The starting design is a nanobody modelled against the bacterial toxin Y4kP, or possibly one domain of it. It lies across the target's helices, with CDR1 and CDR2 along the first and CDR3 reaching over to the second and to a neighbouring strand.

The target sequence: MRLVWTRRALTDIDGIFAYVAAENPDSAERLTREIEARVQTLADHPEAGRPGRVEGTREFVVTGTPYILPYRVREGRVEILAVLHAARGWPNRF

The starting nanobody: DVQLVESGGGLVQAGGSLRLSCAASGFTLSDYSMYWGRQAPGKGREWVSFIGLDRGPTAYASSVKGRFTISRDNAKNTLYLQMNNLKPEDTALYYCAKGSIEYIRRLDSWGQGTQVTVSS

Computed backbone of the complex, before any changes:
Amino acid sequence: MRLVWTRRALTDIDGIFAYVAAENPDSAERLTREIEARVQTLADHPEAGRPGRVEGTREFVVTGTPYILPYRVREGRVEILAVLHAARGWPNRF
Amino acid sequence: DVQLVESGGGLVQAGGSLRLSCAASGFTLSDYSMYWGRQAPGKGREWVSFIGLDRGPTAYASSVKGRFTISRDNAKNTLYLQMNNLKPEDTALYYCAKGSIEYIRRLDSWGQGTQVTVSS
Repeated sequence: MRLVWTRRALTDIDGIFAYVAAENPDSAERLTREIEARVQTLADHPEAGRPGRVEGTREFVVTGTPYILPYRVREGRVEILAVLHAARGWPNRF
Repeated sequence: DVQLVESGGGLVQAGGSLRLSCAASGFTLSDYSMYWGRQAPGKGREWVSFIGLDRGPTAYASSVKGRFTISRDNAKNTLYLQMNNLKPEDTALYYCAKGSIEYIRRLDSWGQGTQVTVSS
């Protein structure tokens, strides 16, 4: 199944990279690479996440990081909707 | 037809400045994360600077932070790298690269590069 990142999700990743890179650019690179690598497993296992807080979505927890990725499966694709910090506010919809 | 063409390289004395340009065609530059990278002789490719899509943030490798500034001009579809206080260690082939929307942090396309040589 194809995996795609929405514009919101790409913007979230850019923000995470820049935030971490302000202290340590190498850590920022490793973190965003790890997030991408873990998320690519959803292409083969789209049900791996838990049912999401927003209807019609699922949530993929990136173990070992504070990040959770809401996603959905539609039109034969896994759509990554955002990259959210577990301790932050959650949007009502995507 | 995605194309990236770098220019502005050359020979410069240590402490000097250069401004690199990357003219993009075949895509709208602001729709993608954009990167400057470099490759010194006998070394692997090293990322230098990053600018996020749209009005996104910037980031820099530790070796250039405080000396280099990435920017873009969306009207000209052109990416820039202002390099100040250049050091011999900055000698490299500099290239710009377009980020992927399918695989984050992966590069879809890159230019042939422009040579920067910093003499003592």

Residues are numbered sequentially along each chain, with no antibody numbering scheme. Every structure and outcome here comes from computation, and no affinity has been measured. Each design is made from the running best and compared with it.

What does R105→F do in CDR3? The arginine rests against target F17 and T32 and forms a salt bridge with E29. Predicted binding is about the same, so the starting design remains the running best. The phenylalanine touches target I13 and T32, while binder Y103 loses contact with target Q40. New nonpolar packing may roughly pay for what is lost.

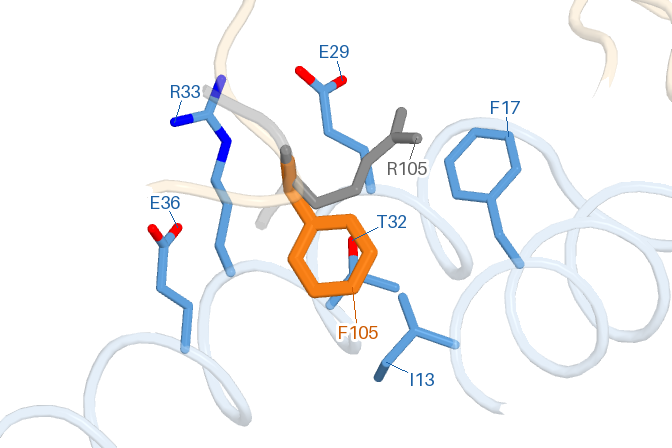
R105→F beside target I13, F17, E29 and T32, with the old side chain gray, the new one orange and target residues blue. Only one of the repeated predictions is pictured each time, with dashes for its possible hydrogen bonds; the text goes by what most predictions agree on, which may be fewer bonds.

How about S30→R, at a CDR1 serine that only grazes target R7? Binding is predicted to hold steady, and the mutation is not kept. The arginine also just brushes R7, which suggests that this position lies at the rim of the interface.

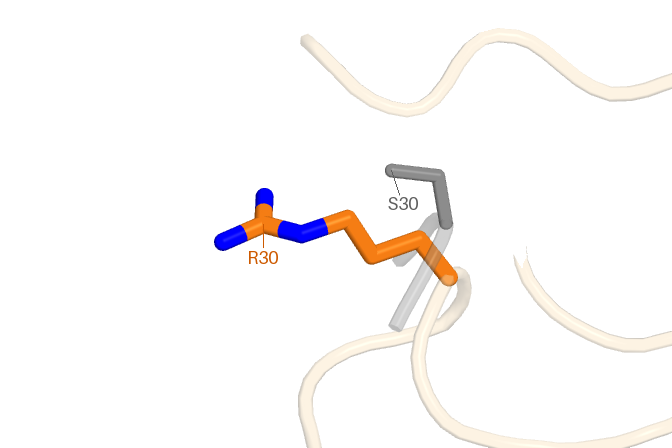
S30→R, with no target residue near enough to draw.

What happens with T58→L in CDR2, where the threonine makes only glancing contact with target A18? This mutation is predicted to weaken binding, and it is dropped. The nanobody can no longer be placed reliably on the target. So faint an original contact does not explain the loss, though threonine's branched side chain may support the local backbone shape.

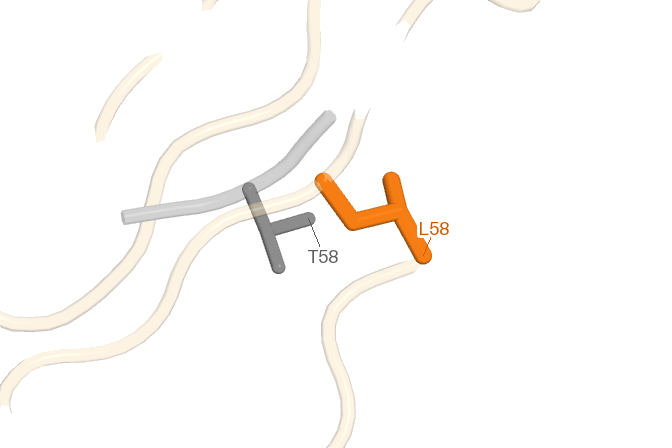
T58→L, with no target residue within drawing range.

Does S30→Y matter, putting a ring where the serine skims target R7? Predicted binding is essentially unchanged, and serine stays. Tyrosine engages R7 no more than arginine does, so the position probably contributes little with any of these side chains.

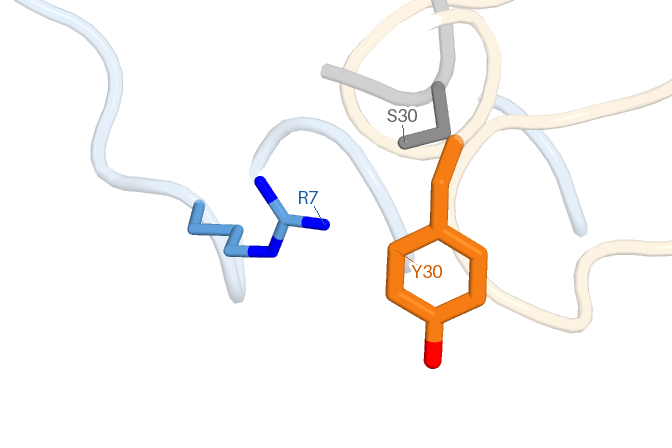
S30→Y near target R7.

What follows from I104→E, at a CDR3 isoleucine nestled against target W5, I13 and E36? The prediction is weaker binding, so isoleucine is retained. There is no dependable model of the new contacts. A likely reason for the loss is that glutamate brings a charge to the nonpolar W5 and I13, and a negative one beside E36.

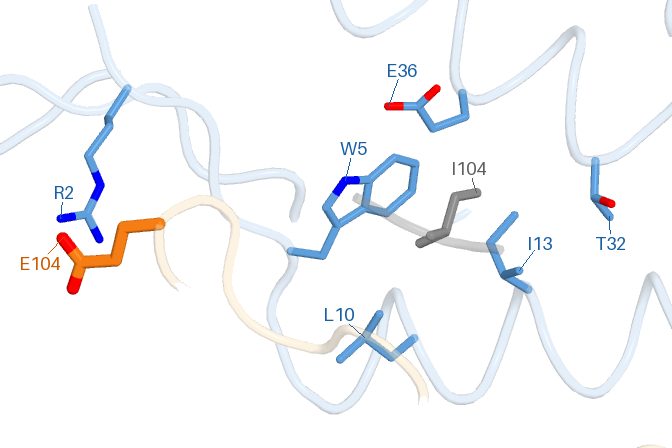
I104→E laid onto the earlier design's pose, among target residues including W5, I13 and E36.

How does D31→Q fare, given that this CDR1 aspartate forms a salt bridge with target R7? It leaves predicted binding about where it was and is not adopted. Glutamine hardly reaches R7, while binder A59 picks up contact with target A18. The bridge may be worth little, as is common for charge pairs exposed to water, or the new packing may offset its loss.

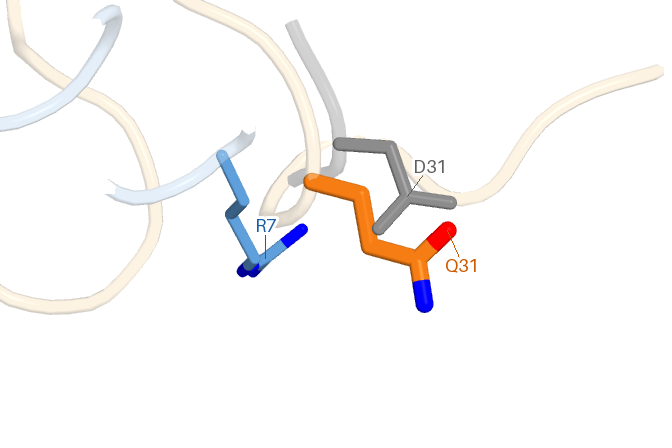
D31→Q next to target R7.

What about Y103→F, which takes the hydroxyl off a CDR3 tyrosine lying against target E36 and Q40? No real change in binding is predicted, and the starting design stands. Phenylalanine keeps the Q40 contact and gives up E36, which gains a backbone hydrogen bond with binder I104. The hydroxyl appears dispensable.

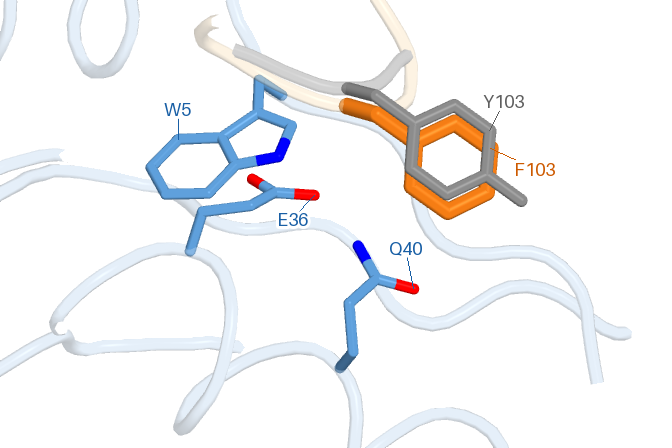
Y103→F with target W5, E36 and Q40.

What if I101→T and Y103→R come together? In the running best, the isoleucine touches target L10 and the tyrosine touches E36 and Q40. The pair is predicted to strengthen binding, and this design becomes the running best. T101 still meets L10, and R103 keeps the tyrosine's partners while adding a salt bridge to E36. That charge pairing is a plausible cause, but neither mutation is tested alone, so neither can claim the credit.

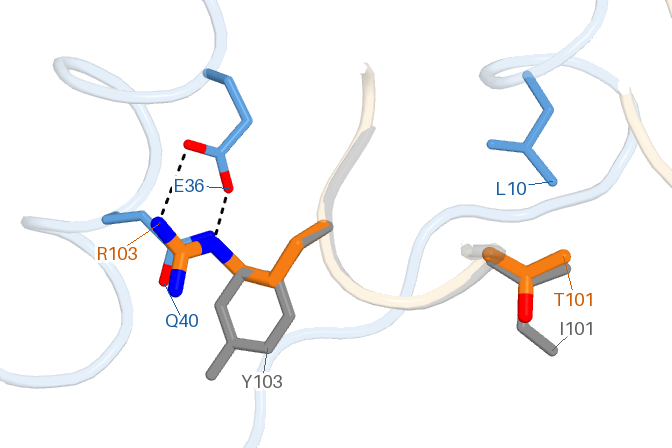
I101→T and Y103→R with target L10, E36 and Q40.

Where do T101→I and E102→L lead? The threonine sits against target L10, while the glamutate has a salt bridge to target R2 and a backbone hydrogen bond to W5. Together they are predicted to weaken binding sharply, and both are discarded. No trustworthy docked arrangement emerges. Losing the R2 bridge is a reasonable suspect, since the starting design accommodates I101, but the two effects cannot be separated here.

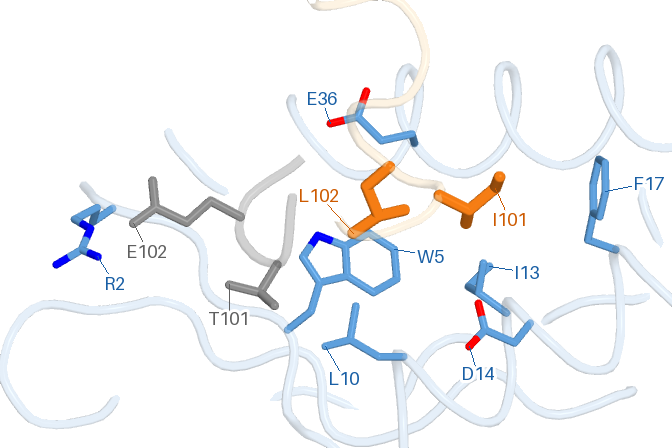
T101→I and E102→L laid onto the earlier design's pose, near target residues including R2, W5 and L10.

What comes of F50→R in CDR2, where the ring leans on target D14 and F17? Predicted binding stays level, so the running best keeps F50. Arginine preserves both contacts and forms a salt bridge with D14, and new hydrogen bonds link CDR3 to target W5, E36 and Q40. The extra contacts bring no clear gain, perhaps because stripping water from these polar groups costs about as much as pairing them returns.

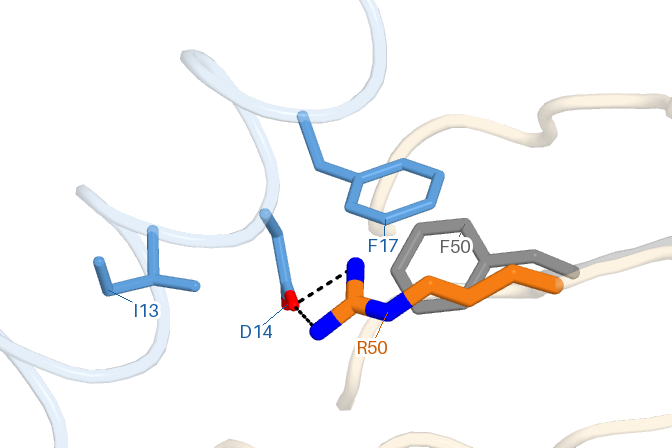
F50→R beside target I13, D14 and F17.

Does A59→S make a difference, adding a hydroxyl to a CDR2 alanine that touches target F17? It is predicted to weaken binding and is left behind. Serine still touches F17, so the contacts alone do not account for the result. A polar hydroxyl may simply suit that aromatic surface less than a methyl group does.

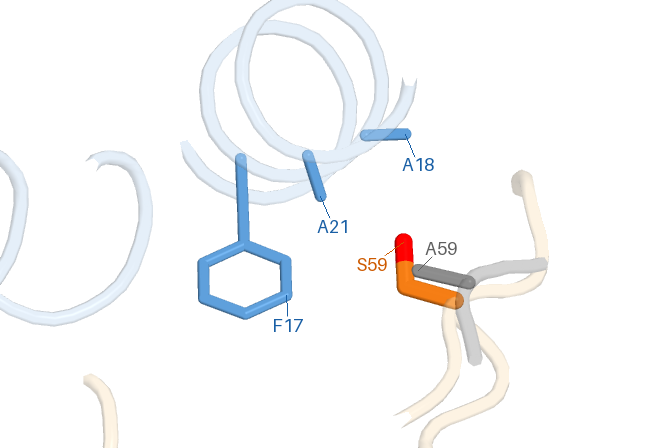
A59→S with target F17, A18 and A21.

What is the effect of R105→G, removing the side chain that meets target F17 and T32 and pairs with E29? Binding is predicted to strengthen, making this the running best. Glycine forms a backbone hydrogen bond with target R33. Binder Y35 now reaches target F17 and binder L53 reaches target T11, although binder R106 comes near the similarly charged R33. Since phenylalanine at 105 made little difference, the benefit may lie in shedding bulk or freeing the backbone.

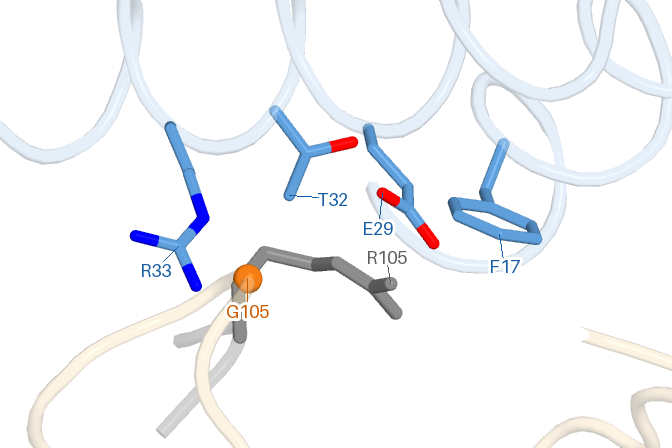
R105→G with target F17, E29, T32 and R33.

How do F50→P and R103→N work out together? The phenylalanine lies against target D14 and F17, and the arginine packs against target E36 and forms a salt bridge with it. This design is predicted to weaken binding greatly and goes no further. Its placement on the target is too uncertain to read contacts from. Proline could distort the strand leading into CDR2, and asparagine cannot make the salt bridge, so either or both may be responsible.

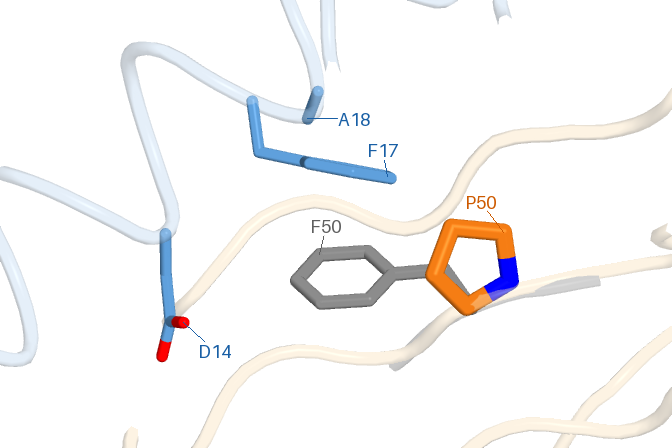
F50→P laid onto the earlier design's pose, with target D14, F17 and A18.

And F50→K, replacing that same ring against target D14 and F17? Here the model predicts stronger binding, and the lysine joins the running best. It forms a salt bridge with D14 while still packing against F17. Binder A59 regains target F17 and binder K65 bonds to the backbone of target A22, while binder Y35, W47 and L53 lose contact with target F17, A21 and T11, respectively.

Lysine's charged tip and hydrocarbon stem seem well matched to an acid beside an aromatic ring. Yet arginine made the same bridge without a gain, so charge is not the whole story. Lysine's slimmer shape may matter, or the glycine now at 105.

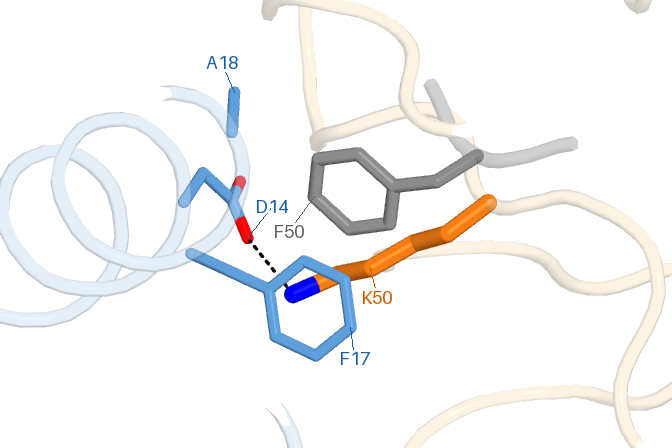
F50→K beside target D14, F17 and A18.

What does G105→R do in this setting, where the glycine now only brushes target T32? It is predicted to weaken binding by a large margin, so glycine stays. Arginine recovers the salt bridge to target E29 and presses against T32, R33 and E36, and both it and binder I104 make backbone hydrogen bonds with E36. It also puts a positive charge close to target R33. Repulsion and crowding may outweigh the added contacts, consistent with the earlier gain from removing this side chain.

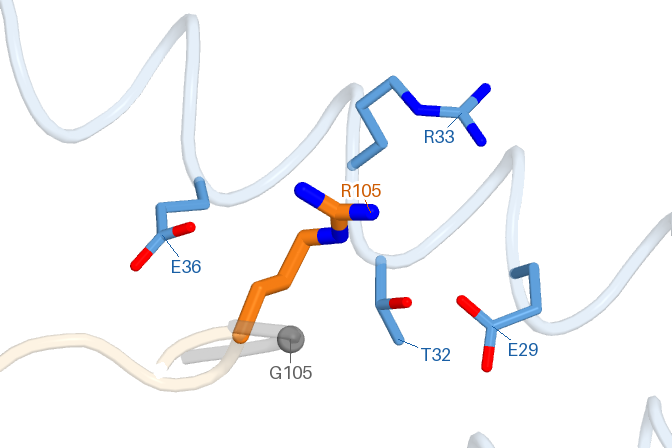
G105→R among target E29, T32, R33 and E36.

How does S33→T turn out, at a binder CDR1 serine that hydrogen bonds to target D14? Predicted binding scarcely moves, and the running best is unchanged. Threonine keeps the bond and adds packing against D14. Binder T101 gains a backbone hydrogen bond with target W5 as binder L53 loses its own to D14, which looks like an even trade.

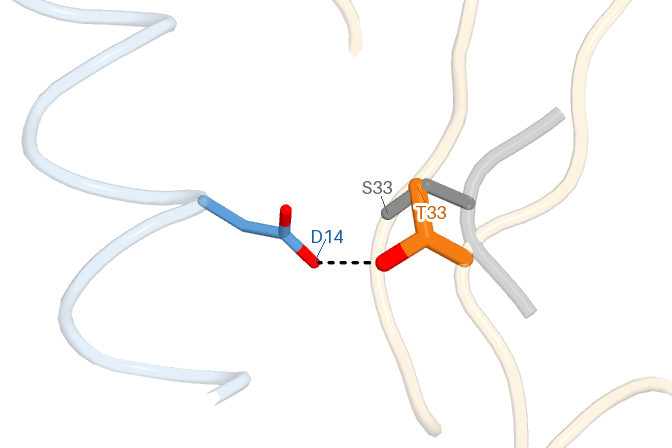
S33→T next to target D14.

The best design overall carries F50→K, I101→T, Y103→R and R105→G. It is predicted to bind far more strongly than the starting nanobody, and its interface is modelled with confidence.

Its sequence: DVQLVESGGGLVQAGGSLRLSCAASGFTLSDYSMYWGRQAPGKGREWVSKIGLDRGPTAYASSVKGRFTISRDNAKNTLYLQMNNLKPEDTALYYCAKGSTERIGRLDSWGQGTQVTVSS

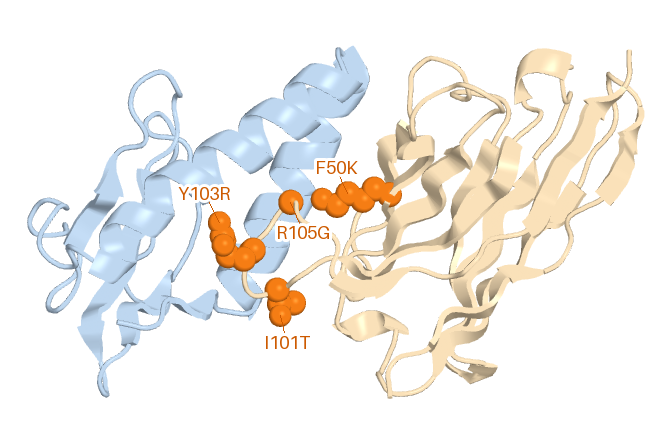
The final complex, with the target pale blue, the binder pale orange and the side chains that differ from the start shown as orange spheres.

For this target, the predictions favor nonpolar packing flanked by well-placed charges. Binder I104 supplies a hydrophobic side chain for target W5 and I13, while binder W47, A59 and the stem of K50 gather around target F17. Target D14 takes a salt bridge from K50 and a hydrogen bond from a small hydroxyl residue at binder position 33. In CDR3, the favored combination has T101 against target L10, an acidic E102 facing target R2 and a basic R103 facing target E36, though the evidence for these comes from paired mutations. Position 105 does best as glycine among the residues tried, while positions 30 and 31 tolerate the changes made to them.

The predictions argue against an acid at 104, serine at 59, leucine at 58 and arginine at 105, especially alongside K50. They also disfavor the paired changes that remove the charge at 102 or 103, the latter with a proline at 50. An added salt bridge is not enough on its own here: the side chain that makes it apparently also has to suit the space and the charges around it.